Interviewer: What is the target, and where does the binder sit?

Designer: It is a glycosyl transferase family 28 C-terminal domain-containing protein. A 76-residue minibinder lies along its long C-terminal helix and a neighbouring patch. All structures and outcomes here are computed predictions, not measurements.

Interviewer: The target sequence is: MLVVVGTDKHPFNRLMDWIEGWYAGRAEPPTVVVQHGSSRVPDVPGATAFLGHAELGGAMAGARIVVSHGGPATIAEARAAGRLPIVVARDPEYGEHVDEHQMRYTARLATAGEIRLCRSAEEFHRALDEGLAAPAAFQIDQAAEQDRFAAREQAAARVGRIVEELVRTADRRRGVR

The starting binder, our first parent sequence, is: MNLSPEELELLRKAKKEFMEVLREYGDKSRAKKVAEMSDDEFAEYLAAILSDPYSVDEDNPDVMAFFEELRKRFGL

Computed backbone of the complex, before any changes:
Amino acid sequence: MLVVVGTDKHPFNRLMDWIEGWYAGRAEPPTVVVQHGSSRVPDVPGATAFLGHAELGGAMAGARIVVSHGGPATIAEARAAGRLPIVVARDPEYGEHVDEHQMRYTARLATAGEIRLCRSAEEFHRALDEGLAAPAAFQIDQAAEQDRFAAREQAAARVGRIVEELVRTADRRRGVR
Amino acid sequence: MNLSPEELELLRKAKKEFMEVLREYGDKSRAKKVAEMSDDEFAEYLAAILSDPYSVDEDNPDVMAFFEELRKRFGL
Repeated sequence: MLVVVGTDKHPFNRLMDWIEGWYAGRAEPPTVVVQHGSSRVPDVPGATAFLGHAELGGAMAGARIVVSHGGPATIAEARAAGRLPIVVARDPEYGEHVDEHQMRYTARLATAGEIRLCRSAEEFHRALDEGLAAPAAFQIDQAAEQDRFAAREQAAARVGRIVEELVRTADRRRGVR
Repeated sequence: MNLSPEELELLRKAKKEFMEVLREYGDKSRAKKVAEMSDDEFAEYLAAILSDPYSVDEDNPDVMAFFEELRKRFGL
């Protein structure tokens, strides 16, 4: 099981509370990897602040259950790995994000059946238990999702390489190395 | 901010590729709006995306995911 909160500067301690509470309540908990970012360290084995790009890709490929924050890139990566992600959206009311964009975005995806959205600890714990008992319910056809994800990475590279060169050219003109 | 001719050429090249990406996602109206931006307006728009993609009023899931993926290249 993989839990990722993304790289946002705002802490997502509510999700840390929810995963910690679920883990503590199990007699024989599964292996869990928690990428907690700027959030507090949860009391579960295998907590880490950050995963590198290759490490995250490997963890996504190896995990039968993926828990994600409401970030579009992270959701897309989980789906490209053949997983229907269990999603908890960051909520500005708890200081987890600047606004309600994750909440609106994830509500749209949930209506389309593209994620399992959880709005409470009870819904989250139920989704985790369902995922462990019947992992097939959280698997999707990855062929089309892999194509969309690969195209997105290529699009980001096409624009990003030019912007990187622009920054490098500007830094050179100002004497910054 | 004053950009050199080389920097302006790179900015305009980035804008062209950015517009093409938006068209590929079917967001032709946003591609048109970006095409109408001045160099300064596009530079500010790009900076806003890299600083905080959620500060840009965009609710197309594929475009938002592209913005986040672009931002990741800069370690931000």

What does M64I do in binder helix 4?

Designer: It is predicted to be harmless. Either hydrophobic side chain rests against target P72, and the parent sequence stays.

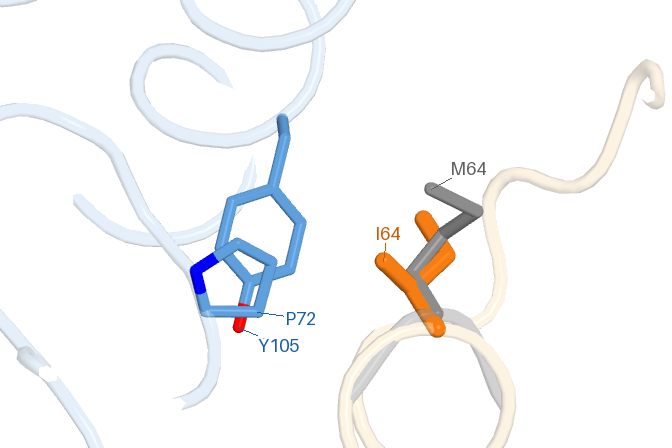
M64I near target P72 and Y105, with the old side chain gray, the new one orange and target residues blue. The close-ups each come from a single predicted structure, whose polar contacts are dashed; the discussion ignores those that don't recur across predictions.

Interviewer: And Y25F/R73F, in helices 1 and 4?

Designer: Predicted binding is improved, and both substitutions are carried forward. Y25 only grazes target A151, R152 and A155, whereas F25, lacking the hydroxyl, settles against them. F73 gives up a salt bridge to target E164 but removes a positive charge near R161, lying across A157, G160, R161 and E164. This round cannot divide the credit.

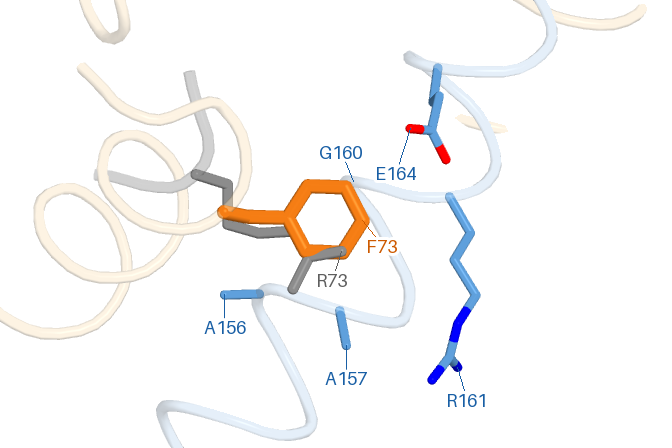
R73F with target A156, A157, G160, R161 and E164.

Interviewer: What about A14M/D57H, in helix 1 and a loop?

Designer: The pair scores below the parent sequence and is dropped. M14 reaches target V163 as well as I162, but H57 loses aspartate's salt bridge to target R104. Crowding or the lost charge could be responsible.

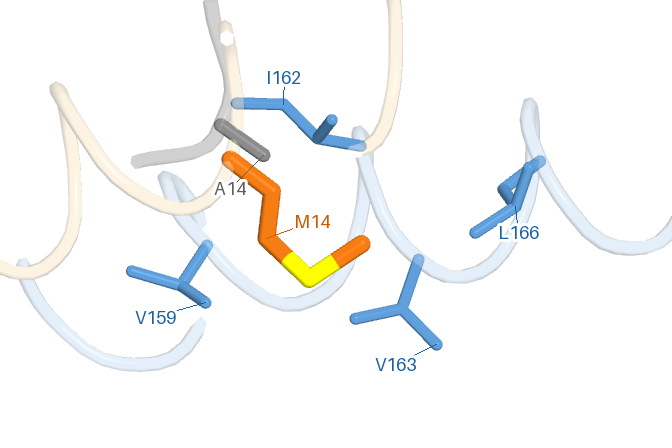
A14M with target V159, I162, V163 and L166.

Interviewer: How does P61L fare in helix 4?

Designer: Predicted binding is essentially unchanged, so proline stays. Leucine keeps contact with target L109 and exchanges Y105 for I75, apparently an even trade.

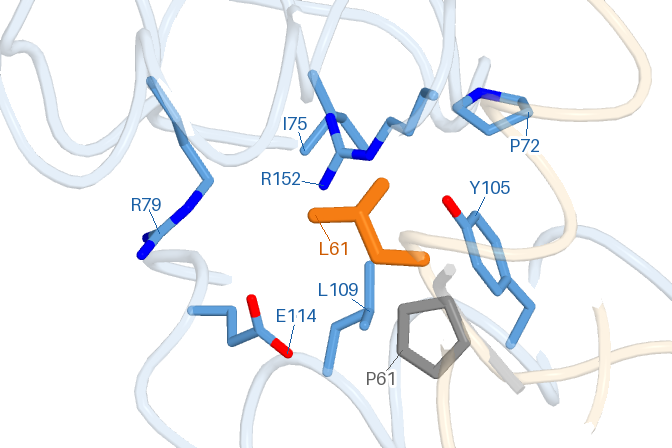
P61L with target residues including I75, Y105 and L109.

Interviewer: And D57E/F74L, in the loop and helix 4?

Designer: It scores level with the parent sequence and is not kept. The longer E57 loses the salt bridge to target R104, suggesting that bridge is dispensable. L74 meets target G160, V163 and E164, as phenylalanine does.

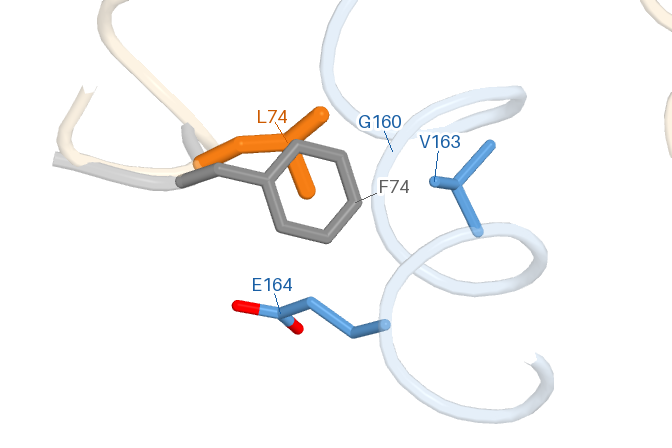
F74L with target G160, V163 and E164.

Interviewer: What happens with F73R/F74L?

Designer: The pair is predicted to be harmless, but is not adopted. R73 regains its salt bridge to target E164, along with the like charge near R161. L74 still touches target V163 and E164, though no longer G160.

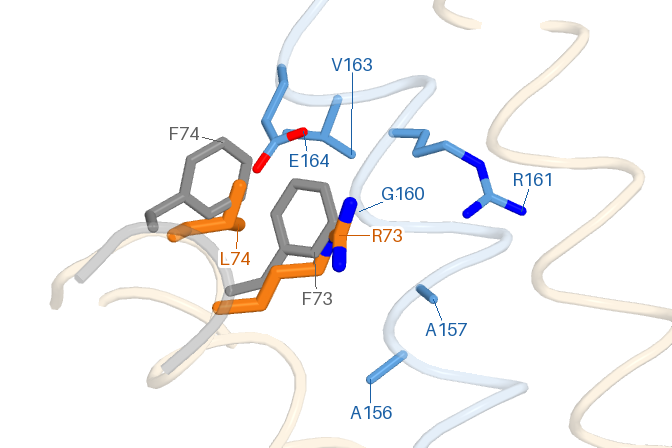
F73R/F74L with target residues including G160, R161, V163 and E164.

Interviewer: And F18M/F73R?

Designer: Predicted binding is about the same, and the parent sequence stands. In helix 1, methionine takes over phenylalanine's contact with target V159, so a ring seems optional there. R73 again trades some packing for the bridge to target E164.

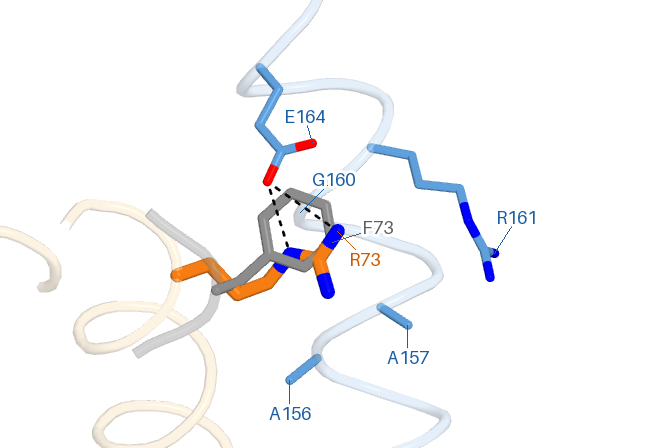
F73R with target A156, A157, G160, R161 and E164.

Interviewer: What does L70D do in helix 4?

Designer: It is predicted to be harmful and is discarded. Leucine covers target A156 and V159, while aspartate finds no lasting partner. The binder shifts, and its E24 loses a salt bridge to target R158. Burying a charge against that nonpolar patch is probably too costly.

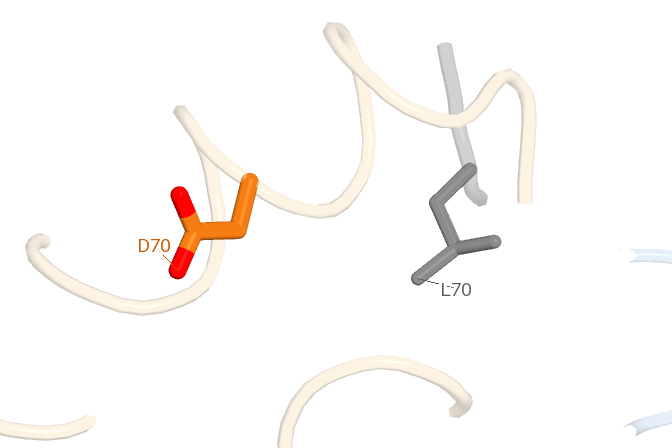
L70D, with the old binder laid onto the new pose.

Interviewer: How about S4L, in the N-terminal loop?

Designer: It is equivalent by the score, so serine remains. Leucine leans on target R173, which serine hardly reaches, but binder E7 loses its hydrogen bond to the backbone of target A170.

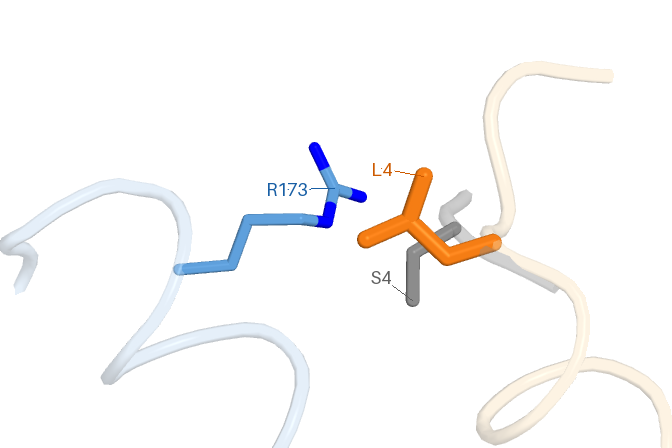
S4L with target R173.

Interviewer: And F73R alone?

Designer: Predicted binding is unchanged, and F73 stays. Arginine keeps contact with target A157 and bridges to E164, apparently offsetting the lost packing. This variant differs from the start only by Y25F, which suggests F25 supplies most of the earlier gain.

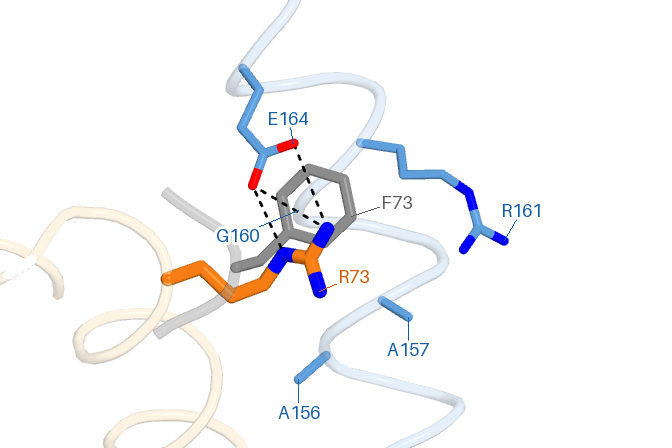
F73R with target residues including A157, R161 and E164.

Interviewer: What comes of K13M/Y54L, in helix 1 and a loop?

Designer: It scores above the parent sequence and replaces it. Like tyrosine, L54 contacts target P72, H101 and Q102, but it exchanges H97 for Y105 and adds a backbone hydrogen bond to H101. M13 touches target I162 less than lysine does. A better fit of the smaller loop residue is plausible, though neither substitution is isolated.

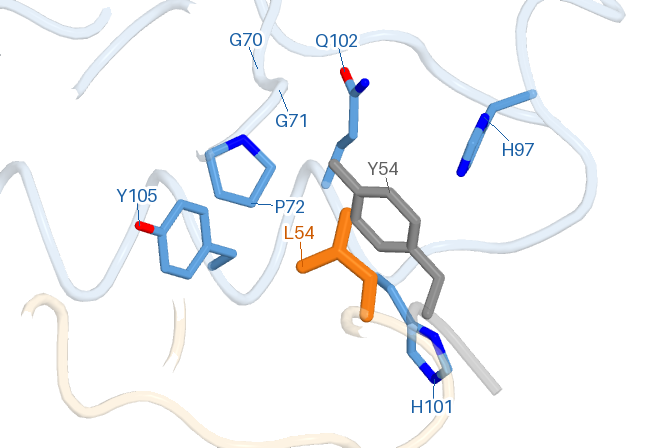
Y54L with target residues including P72, H97, H101, Q102 and Y105.

Interviewer: And F66I/K72H, both in helix 4?

Designer: They are predicted to be harmless together, and neither is kept. I66 retains phenylalanine's contact with target A156 but swaps A155 and V159 for R152. H72 loses lysine's salt bridge to target E77, while binder D52 gains one to target R104, perhaps compensating.

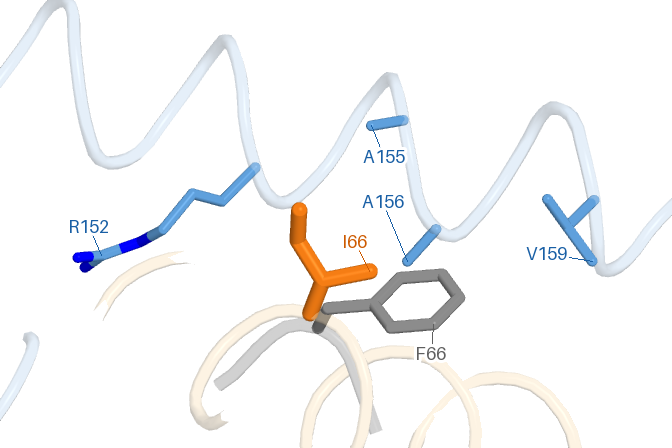
F66I with target R152, A155, A156 and V159.

Interviewer: What about D62K/A65T in the same helix?

Designer: Predicted binding is greatly reduced, and the pair is rejected. In the parent sequence, D62 bridges to target R148 and R152, and A65 sits against R152. The variant cannot be placed reliably, so its contacts are unknown. Lysine may repel both arginines, and the branched threonine may add crowding.

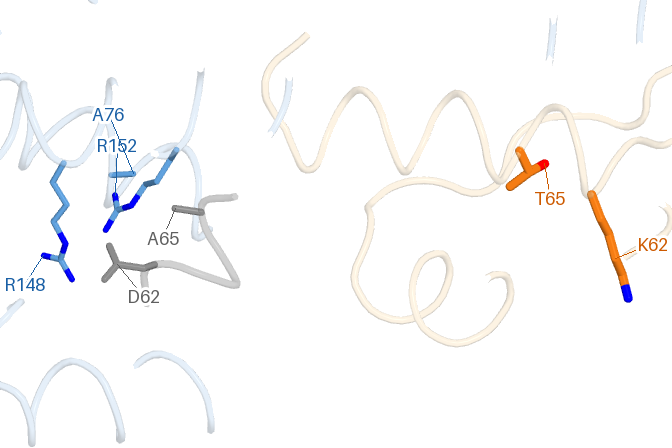
D62K/A65T laid onto the earlier design's pose, with target A76, R148 and R152.

Interviewer: How does V21Y/L54K do?

Designer: It is inferior by the score and is set aside. In helix 1, Y21 keeps valine's contact with target A155 and adds packing and a hydrogen bond to R152. K54, however, loses all of leucine's contacts and merely brushes target D99. That loss may outweigh the gain, though the bulky tyrosine could also contribute.

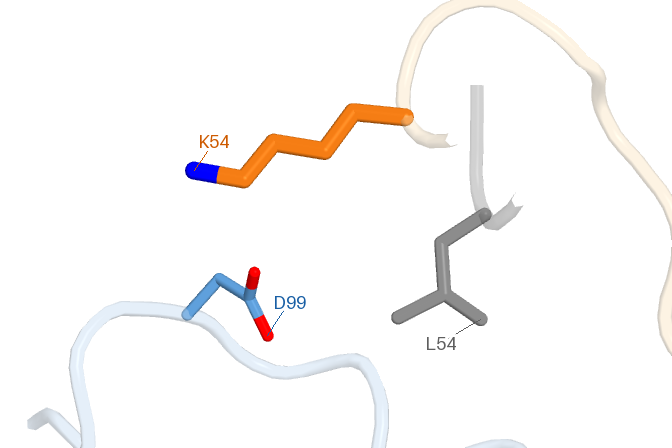
L54K near target D99, with the old binder laid onto the new pose.

Interviewer: And L10N/F25M, both in helix 1?

Designer: This scores far below the parent sequence, which stays. Polar N10 keeps leucine's contact with target L166 but loses E165, and M25 only skims target R152 and A155, where phenylalanine sits firmly. Loosening both ends of the helix may explain the drop.

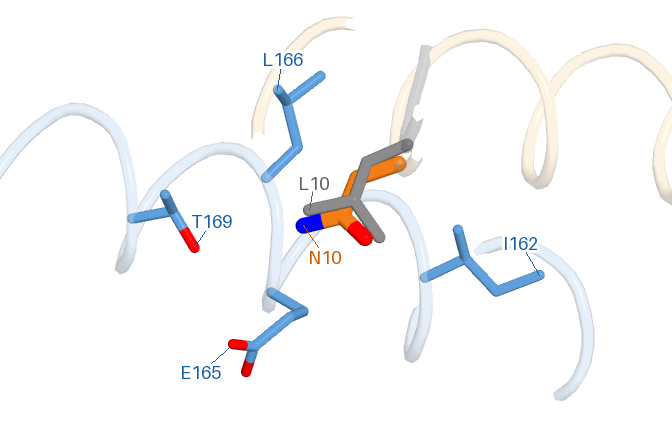
L10N with target I162, E165, L166 and T169.

Interviewer: What does M19I do in helix 1?

Designer: It is predicted to be helpful and is kept. Neither side chain has a stable contact with the target. Binder F25 regains target A151, hinting at an indirect effect, but the contacts do not really explain the gain.

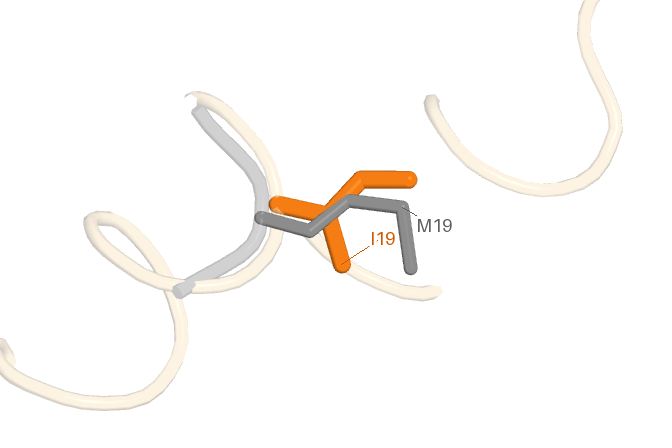
M19I, with no target residue close enough to be drawn.

Interviewer: Which design is best overall?

Designer: The one carrying K13M/M19I/Y25F/Y54L/R73F, which scores far above the start and has a confidently predicted interface. Its sequence is: MNLSPEELELLRMAKKEFIEVLREFGDKSRAKKVAEMSDDEFAEYLAAILSDPLSVDEDNPDVMAFFEELRKFFGL

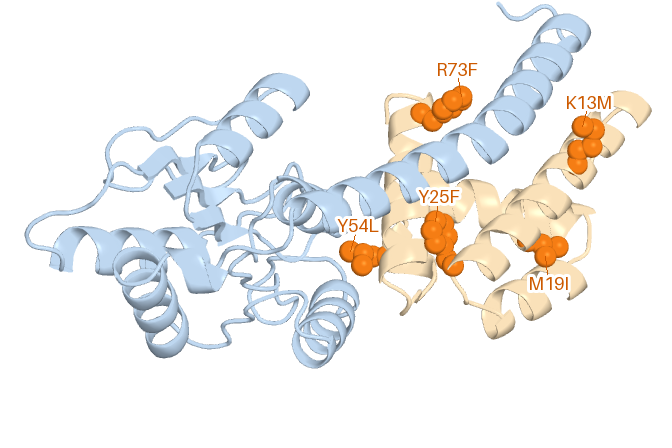
The final complex, target pale blue and binder pale orange, with side chains that differ from the start as orange spheres.

Interviewer: So what does this target want from a binder?

Designer: The predictions favor a nonpolar face along the target's C-terminal helix: binder L10 against target L166, F25 against A151, R152 and A155, and L70 against A156 and V159. They also favor leucine at binder position 54, beside target H101 and Y105. Acidic binder residues meet the target's arginines, notably D62 at R148 and R152, with E17 and E24 at R158.

Binder positions 18, 61, 64, 66 and 74 appear to tolerate the hydrophobic alternatives tried, and 73 takes phenylalanine or arginine. The clearest thing to avoid is aspartate at 70. The predictions also disfavor variants with lysine at 54 or 62, as well as L10N/F25M and A14M/D57H, though those warnings all rest on paired substitutions.